Client: There is a glycine in the middle of a helix at this site, a gap among larger side chains. What protein is it in?

Consultant: A bacterial gamma carbonic anhydrase family protein. The structures and binding outcomes we discuss are all computed, not measured.

Client: The target sequence is: MALYEFNGKVPLVGEGTWIASSSEIIGDVTIGKNCWIGPCAVIRGDFGSITIDDETAIEDGVVIHTPASVSIGTWVTIGHLAMIHGSSVGDYAVVGMNSTLGDNTQVGSWSIVAEHSLVKKNQIIPPYKLYGGVPAVEKGDITDTYRDVMLAGKQMYSELVKQYHRCLRKIA

The starting minibinder is: MSRRRRIEEQRLILRLFGLMFGFSAFLDIDDDDDDEVRRVFRELLRFLRRFNRRLYRFFARRFRRR

Co-folded model of the target and the binder:
Amino acid sequence: MALYEFNGKVPLVGEGTWIASSSEIIGDVTIGKNCWIGPCAVIRGDFGSITIDDETAIEDGVVIHTPASVSIGTWVTIGHLAMIHGSSVGDYAVVGMNSTLGDNTQVGSWSIVAEHSLVKKNQIIPPYKLYGGVPAVEKGDITDTYRDVMLAGKQMYSELVKQYHRCLRKIA
Amino acid sequence: MSRRRRIEEQRLILRLFGLMFGFSAFLDIDDDDDDEVRRVFRELLRFLRRFNRRLYRFFARRFRRR
């Protein structure tokens, strides 16, 4: 892993967080406890601050960078190859793989952005909603049953973090 | 749990795990293919049995036959 100081700002990483050796974390970045930072993730806090709260999974190949600040809540799932160019993702939300969050976008708590979606600049997704497509549009509501299953899956990442600390060994 | 409710819940679990973990095959099951849902869900259980025993027990208990 490569943690870089930039202009006097040093990344802060909470206890128990697992960060892949291929990830790049630059500048004004605060990462909470027990997070997953997957292989090839890029988190670049040079124009603004980036905050990622506890128990959040930043999956493989995710890019987080914007000319402003980014706030990602607790227990969030940011899927493989997602492009996070703005601005907030609420607690327990899911951003599906290969999706793009454009400038000044907001994803409400417990909401899901389906895979391969574009959330257009300035778009606000309310909490408890399923959005998807290019451009992303409302597809439905996130019910109690959805939330139960989402939480179970998110706890799987929490267990995977522990397994990687315990069971991963570099052999070359 | 009724047969219909069981299949719909299994489909939901596959959808959400596909979204959260990038298991794209879980996302491509036809709406009317309940047999494929059952097959893929059993594959998920086999995977979890090997790689995340706690979660395996959670889903196995929930879908245990009566």

How do they meet?

Consultant: That glycine is the target's Gly153. The binder's first helix lies against the target helix running from Thr145 to Tyr157 and reaches loops carrying Val94 and Glu115. Every edit is in the binder, and the partners I name belong to the target.

Client: What comes of Arg15 to Lys, Leu19 to Phe, Phe21 to Asp and Asn52 to Asp?

Consultant: The design ranks worse than the start, with no reliable pose. In the first helix, Arg15 forms a salt bridge with Glu115, Leu19 touches Ala114 and Glu115, and Phe21 covers Gly153, Met156 and Tyr157. Aspartate plausibly suits that greasy patch poorly, but no edit is isolated.

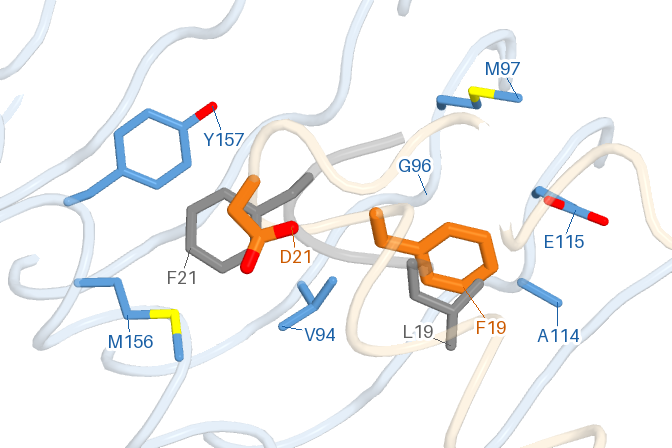
Leu19 to Phe and Phe21 to Asp near target Glu115, Met156 and Tyr157, with old side chains gray, new ones orange and target residues blue. Only one of the repeated predictions is pictured each time, with dashes for its possible hydrogen bonds; the discussion ignores those that don't recur across predictions.

Client: And Arg15 to Val, Gly22 to Gln and Phe47 to Leu?

Consultant: Computed binding goes down, and the placement becomes uncertain. Valine cannot keep the salt bridge to Glu115, and glutamine may crowd the loop where Gly22 grazes His80 and Met97. Phe47 has little contact to lose.

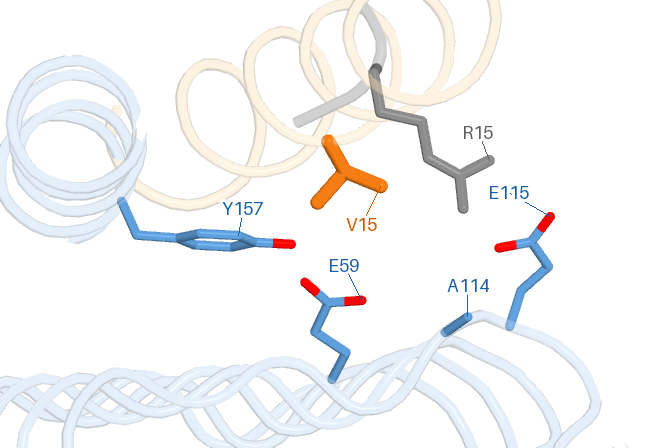
Arg15 to Val, laid onto the earlier pose, near target Glu59 and Glu115.

Client: What about Leu19 to Gln, Gly22 to Ser and Leu27 to Asp?

Consultant: It ranks worse, without a dependable pose. Leu19 and the loop residue Leu27 both rest on Glu115, so the new aspartate may bring like charges together.

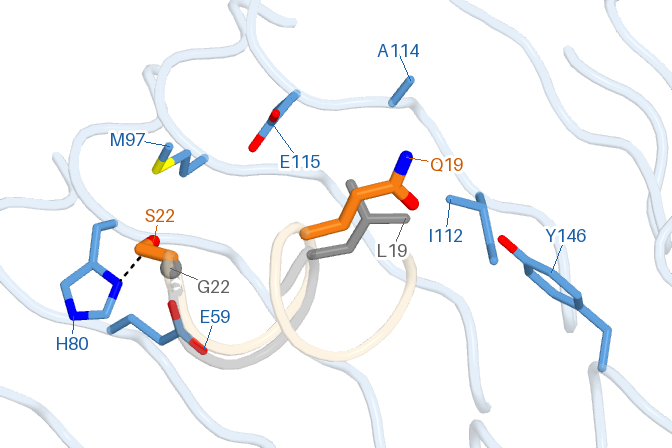
Leu19 to Gln and Gly22 to Ser near target His80, Met97 and Glu115.

Client: Leu19 to Met, Phe21 to Trp and Gly22 to Val?

Consultant: Down goes computed binding, and no clear pose emerges. Tryptophan may be too bulky against Gly153, Met156 and Tyr157. Every Gly22 replacement so far ranks worse, perhaps because the loop needs its flexibility, though other edits always accompany it.

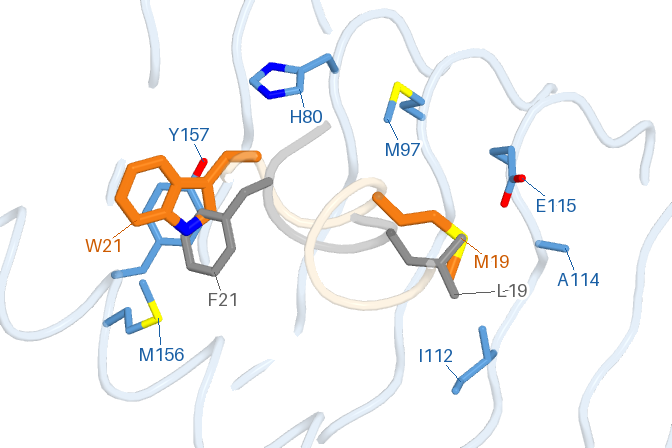
Leu19 to Met and Phe21 to Trp near target Glu115, Met156 and Tyr157.

Client: How does Leu27 to Val do alone?

Consultant: It ranks about level, so the start remains the running best. Leucine lies against Glu115, while the shorter valine only brushes it and Met97. That reach seems dispensable.

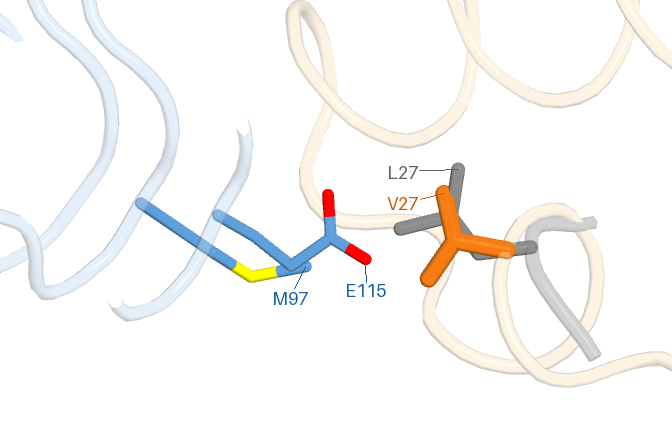
Leu27 to Val beside target Met97 and Glu115.

Client: Leu19 to Ser, Phe21 to Met and Phe58 to Arg?

Consultant: Computed binding goes up, making this the running best. Ser19 trades leucine's packing for a hydrogen bond to the Met97 backbone. Met21 keeps Met156 and Tyr157, though the Gly153 contact and a backbone hydrogen bond to His80 go. In the third helix, Phe58 only skims Ala152, whereas arginine forms a salt bridge with Asp148. Any of these edits could contribute.

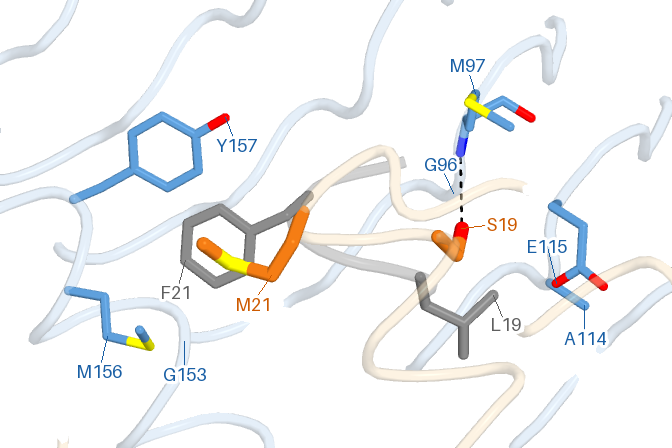
Phe21 to Met and Leu19 to Ser near target Met97, Met156 and Tyr157.

Client: Ala25 to His, Leu27 to Val and Arg62 to His?

Consultant: This ranks better and becomes the running best. The contacts don't explain it: loop position 25 has no lasting partner either way, valine touches Met97 and Glu115 as leucine does, and His62 gives up arginine's hydrogen bond to Thr145.

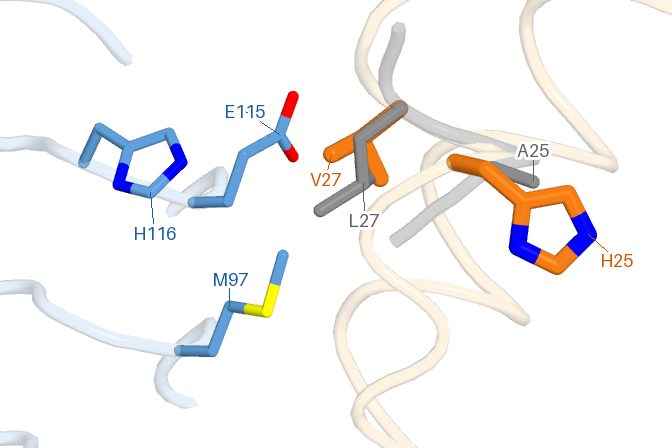
Leu27 to Val and Ala25 to His near target Met97, Glu115 and His116.

Client: Met20 to Val, Val27 to Tyr, Phe51 to Trp and Asn52 to Trp?

Consultant: Computed binding drops sharply, leaving no trustworthy pose. Met20 reaches from the first helix to Thr77, Val94, Met150, Gly153 and Lys154. A short, branched valine probably cannot fill that space, though the added aromatic bulk could also interfere.

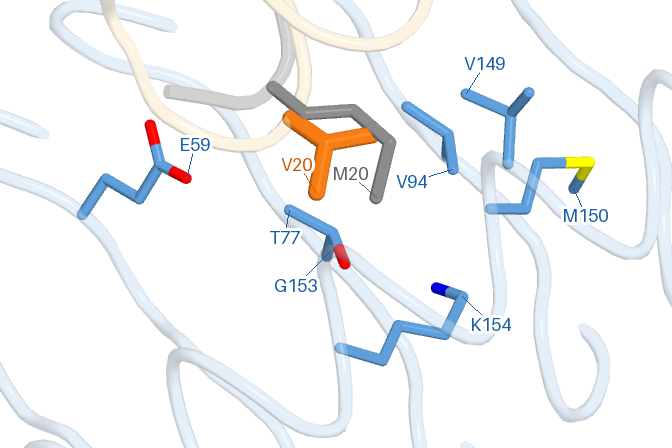
Met20 to Val among target Thr77, Val94, Met150 and Gly153.

Client: Leu16 to Ala, Phe51 to Leu, Leu55 to Gln and Phe59 to Met?

Consultant: The design ranks far worse and has no settled placement. Leu16 nestles against Ile112, Tyr146 and Val149, where alanine would likely leave a hollow. The rings of Phe51 on Met156 and Phe59 on Val149 go too, so the cause may be shared.

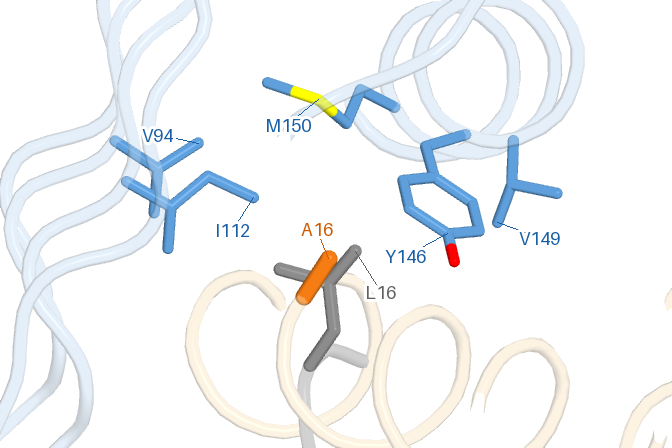
Leu16 to Ala near target Ile112, Tyr146 and Val149.

Client: Phe17 to Tyr, Gly18 to Arg and Arg58 to Lys?

Consultant: Computed binding falls steeply, and the pose is in doubt. Phe17 lies on Val149 and Met156, nonpolar partners with little to offer a hydroxyl. Arginine might crowd Met97, which Gly18 grazes, and lysine might pair differently with Asp148.

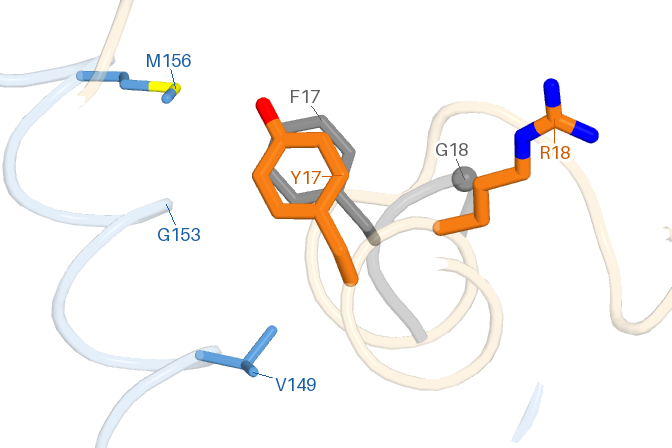
Phe17 to Tyr and Gly18 to Arg near target Val149, Gly153 and Met156.

Client: Leu55 to Ala by itself?

Consultant: The ranking holds about steady, and the edit is not kept. This third-helix leucine only skims Asp148 and Ala152, and alanine still brushes Ala152, so little seems lost.

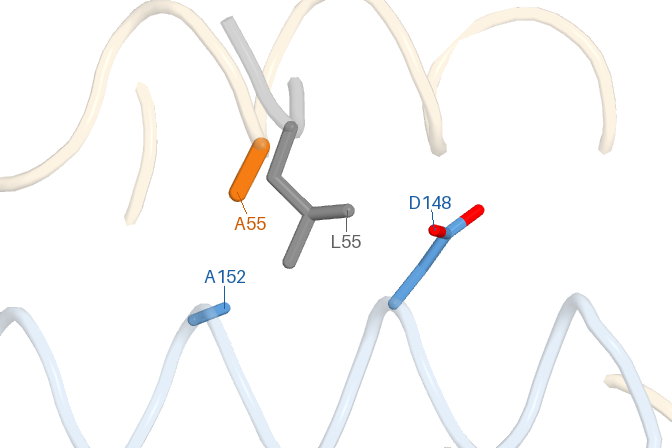
Leu55 to Ala beside target Asp148 and Ala152.

Client: Ile13 to Ser, Leu16 to Glu and Arg54 to Pro?

Consultant: It ranks much worse, with no credible pose. Serine shrinks the side chain covering Thr145 and Val149, and glutamate brings charge to Leu16's greasy niche. Proline cannot make Arg54's hydrogen bond to Gln155 and may disturb the third helix.

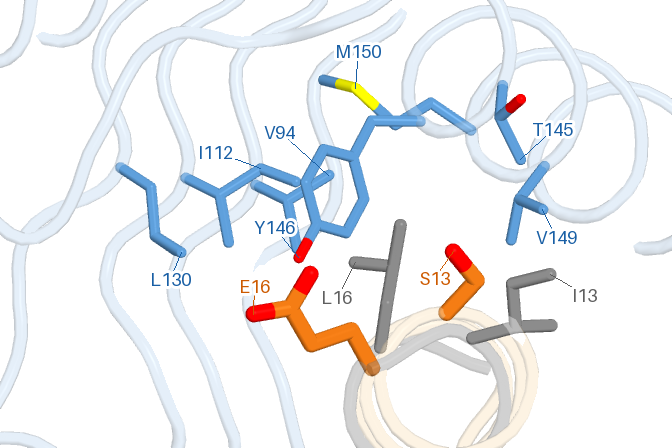
Leu16 to Glu and Ile13 to Ser near target Ile112, Thr145 and Val149.

Client: Glu9 to Lys, Leu16 to Ile, Met20 to Ala and Met21 to Phe?

Consultant: Computed binding goes far down, and the binder finds no definite position. Alanine would vacate most of Met20's space between Val94 and Met150, isoleucine reshapes the side chain facing Tyr146, and lysine replaces a hydrogen-bond partner of Thr145. Their effects can't be separated.

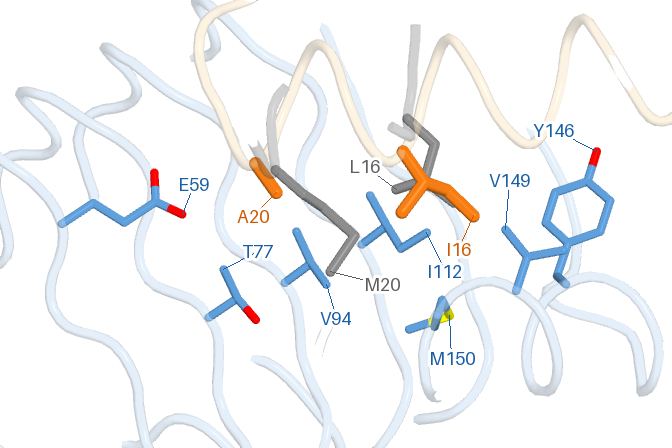
Met20 to Ala and Leu16 to Ile near target Val94, Tyr146 and Met150.

Client: Glu9 to Met, Ile13 to Ala and Val27 to Ile?

Consultant: This one ranks worse. Met9 loses the hydrogen bond to Thr145, Ala13 leaves Thr145 and hardly reaches Val149, and Ile27 keeps Glu115 but not Met97. Arg58's salt bridge also disappears, and new packing elsewhere apparently doesn't compensate.

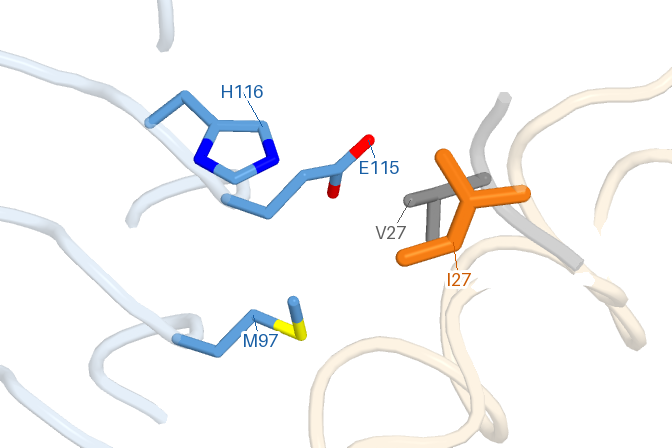
Val27 to Ile near target Met97, Glu115 and His116.

Client: Just Phe17 to Gln?

Consultant: Computed binding goes down a long way, and no convincing pose remains. Here the edit is isolated. A polar amide replaces the ring spanning Val149 and Met156, suggesting this spot needs a large, nonpolar side chain.

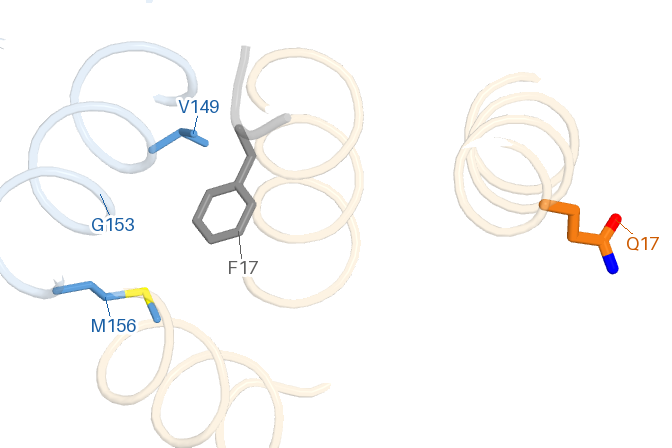
Phe17 to Gln, laid onto the earlier pose, near target Val149, Gly153 and Met156.

Client: Just Leu12 to Gly?

Consultant: It ranks better and takes over as the running best. Leucine, in the first helix, leans on Tyr146, which glycine scarcely touches. Removing bulk might ease the fit, but no new contact accounts for the gain.

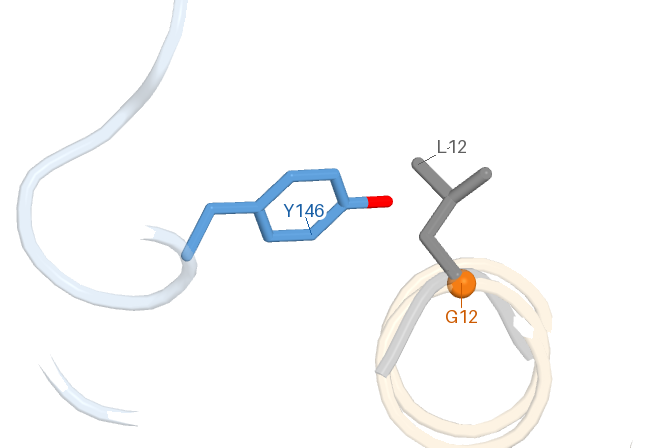
Leu12 to Gly beside target Tyr146.

Client: Phe51 to His, Asn52 to Ser and Leu55 to Ala?

Consultant: Computed binding is essentially unchanged, so the running best stays. His51, ending the second helix, largely lets go of Met156, while Ser52 and Ala55 move against it. The exchanges may cancel out.

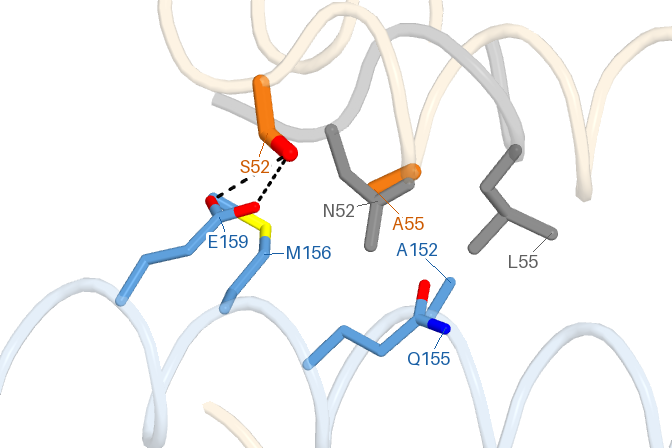
Leu55 to Ala and Asn52 to Ser near target Ala152 and Met156, with the old binder laid onto the new pose.

Client: Phe47 to Leu, Phe51 to His, Asn52 to Ser and Arg53 to Pro?

Consultant: Computed binding goes up, and all four edits are carried forward. Leu47 leaves Met156, His51 stays on it, and Ser52 grazes Ala152 and Gln155 as asparagine does. Met21 gains Gly153, and Leu55 settles onto Asp148 and Val149. Pro53 has no stable partner but sits at the start of the third helix, where proline often fits, so it may help indirectly.

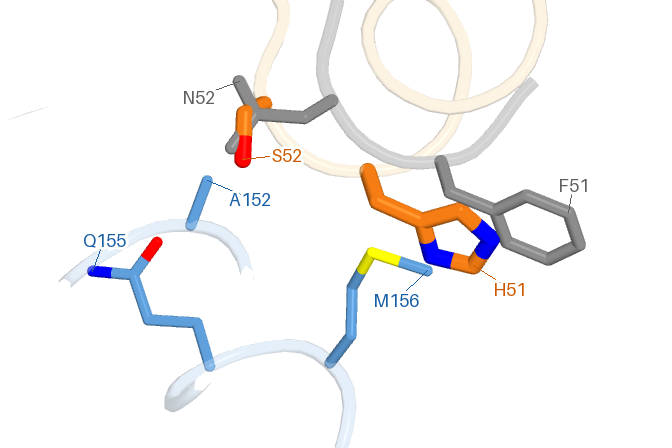
Phe51 to His and Asn52 to Ser near target Ala152, Gln155 and Met156.

Client: Phe26 to Ser?

Consultant: The design ranks far worse. Neither side chain at this loop position holds on to the target, yet neighboring Val27 loses both Met97 and Glu115. The phenylalanine may support the loop's shape.

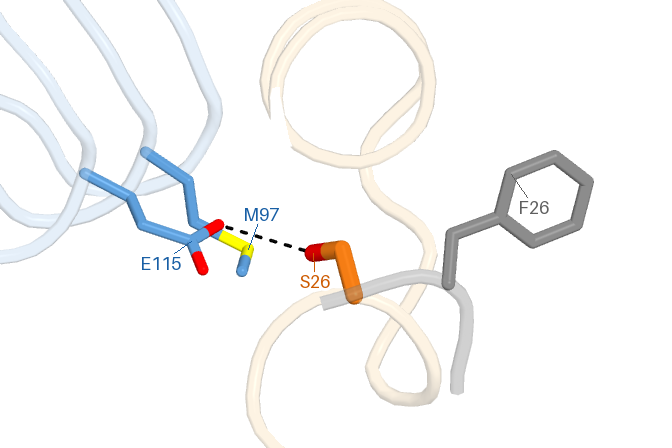
Phe26 to Ser near target Met97 and Glu115.

Client: Which design is best overall?

Consultant: The one that adds Leu47, His51, Ser52 and Pro53 to the earlier Ser19, Met21, Arg58, His25, Val27, His62 and Gly12. It ranks far better than the start, and its predicted interface is confident.

Its sequence is: MSRRRRIEEQRGILRLFGSMMGFSHFVDIDDDDDDEVRRVFRELLRLLRRHSPRLYRRFARHFRRR

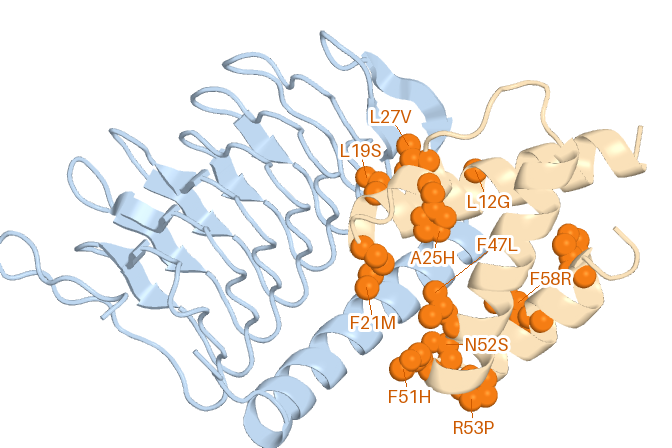
The whole final complex, with the target pale blue, the binder pale orange and side chains that differ from the start as orange spheres.

Client: So what does this target want from a binder?

Consultant: The predictions favor a nonpolar face on the first helix: Ile13 on Thr145 and Val149, Leu16 against Ile112 and Tyr146, Phe17 across Val149 and Met156, and long, flexible methionines at 20 and 21 around Gly153. Only Phe17's importance among these is shown by a lone edit.

At the edges, they favor a small hydrogen-bonding Ser19 by the Met97 backbone, a positive Arg58 opposite Asp148 and Phe59 on Val149, though none is tested alone. They also favor no side chain at binder position 12, while 27 and 55 tolerate smaller ones.

They argue against shrinking the central side chains or making them polar, and tentatively against replacing Gly22 or putting an acid near Glu115. They also favor keeping the binder's Phe26, which matters even without a lasting contact of its own.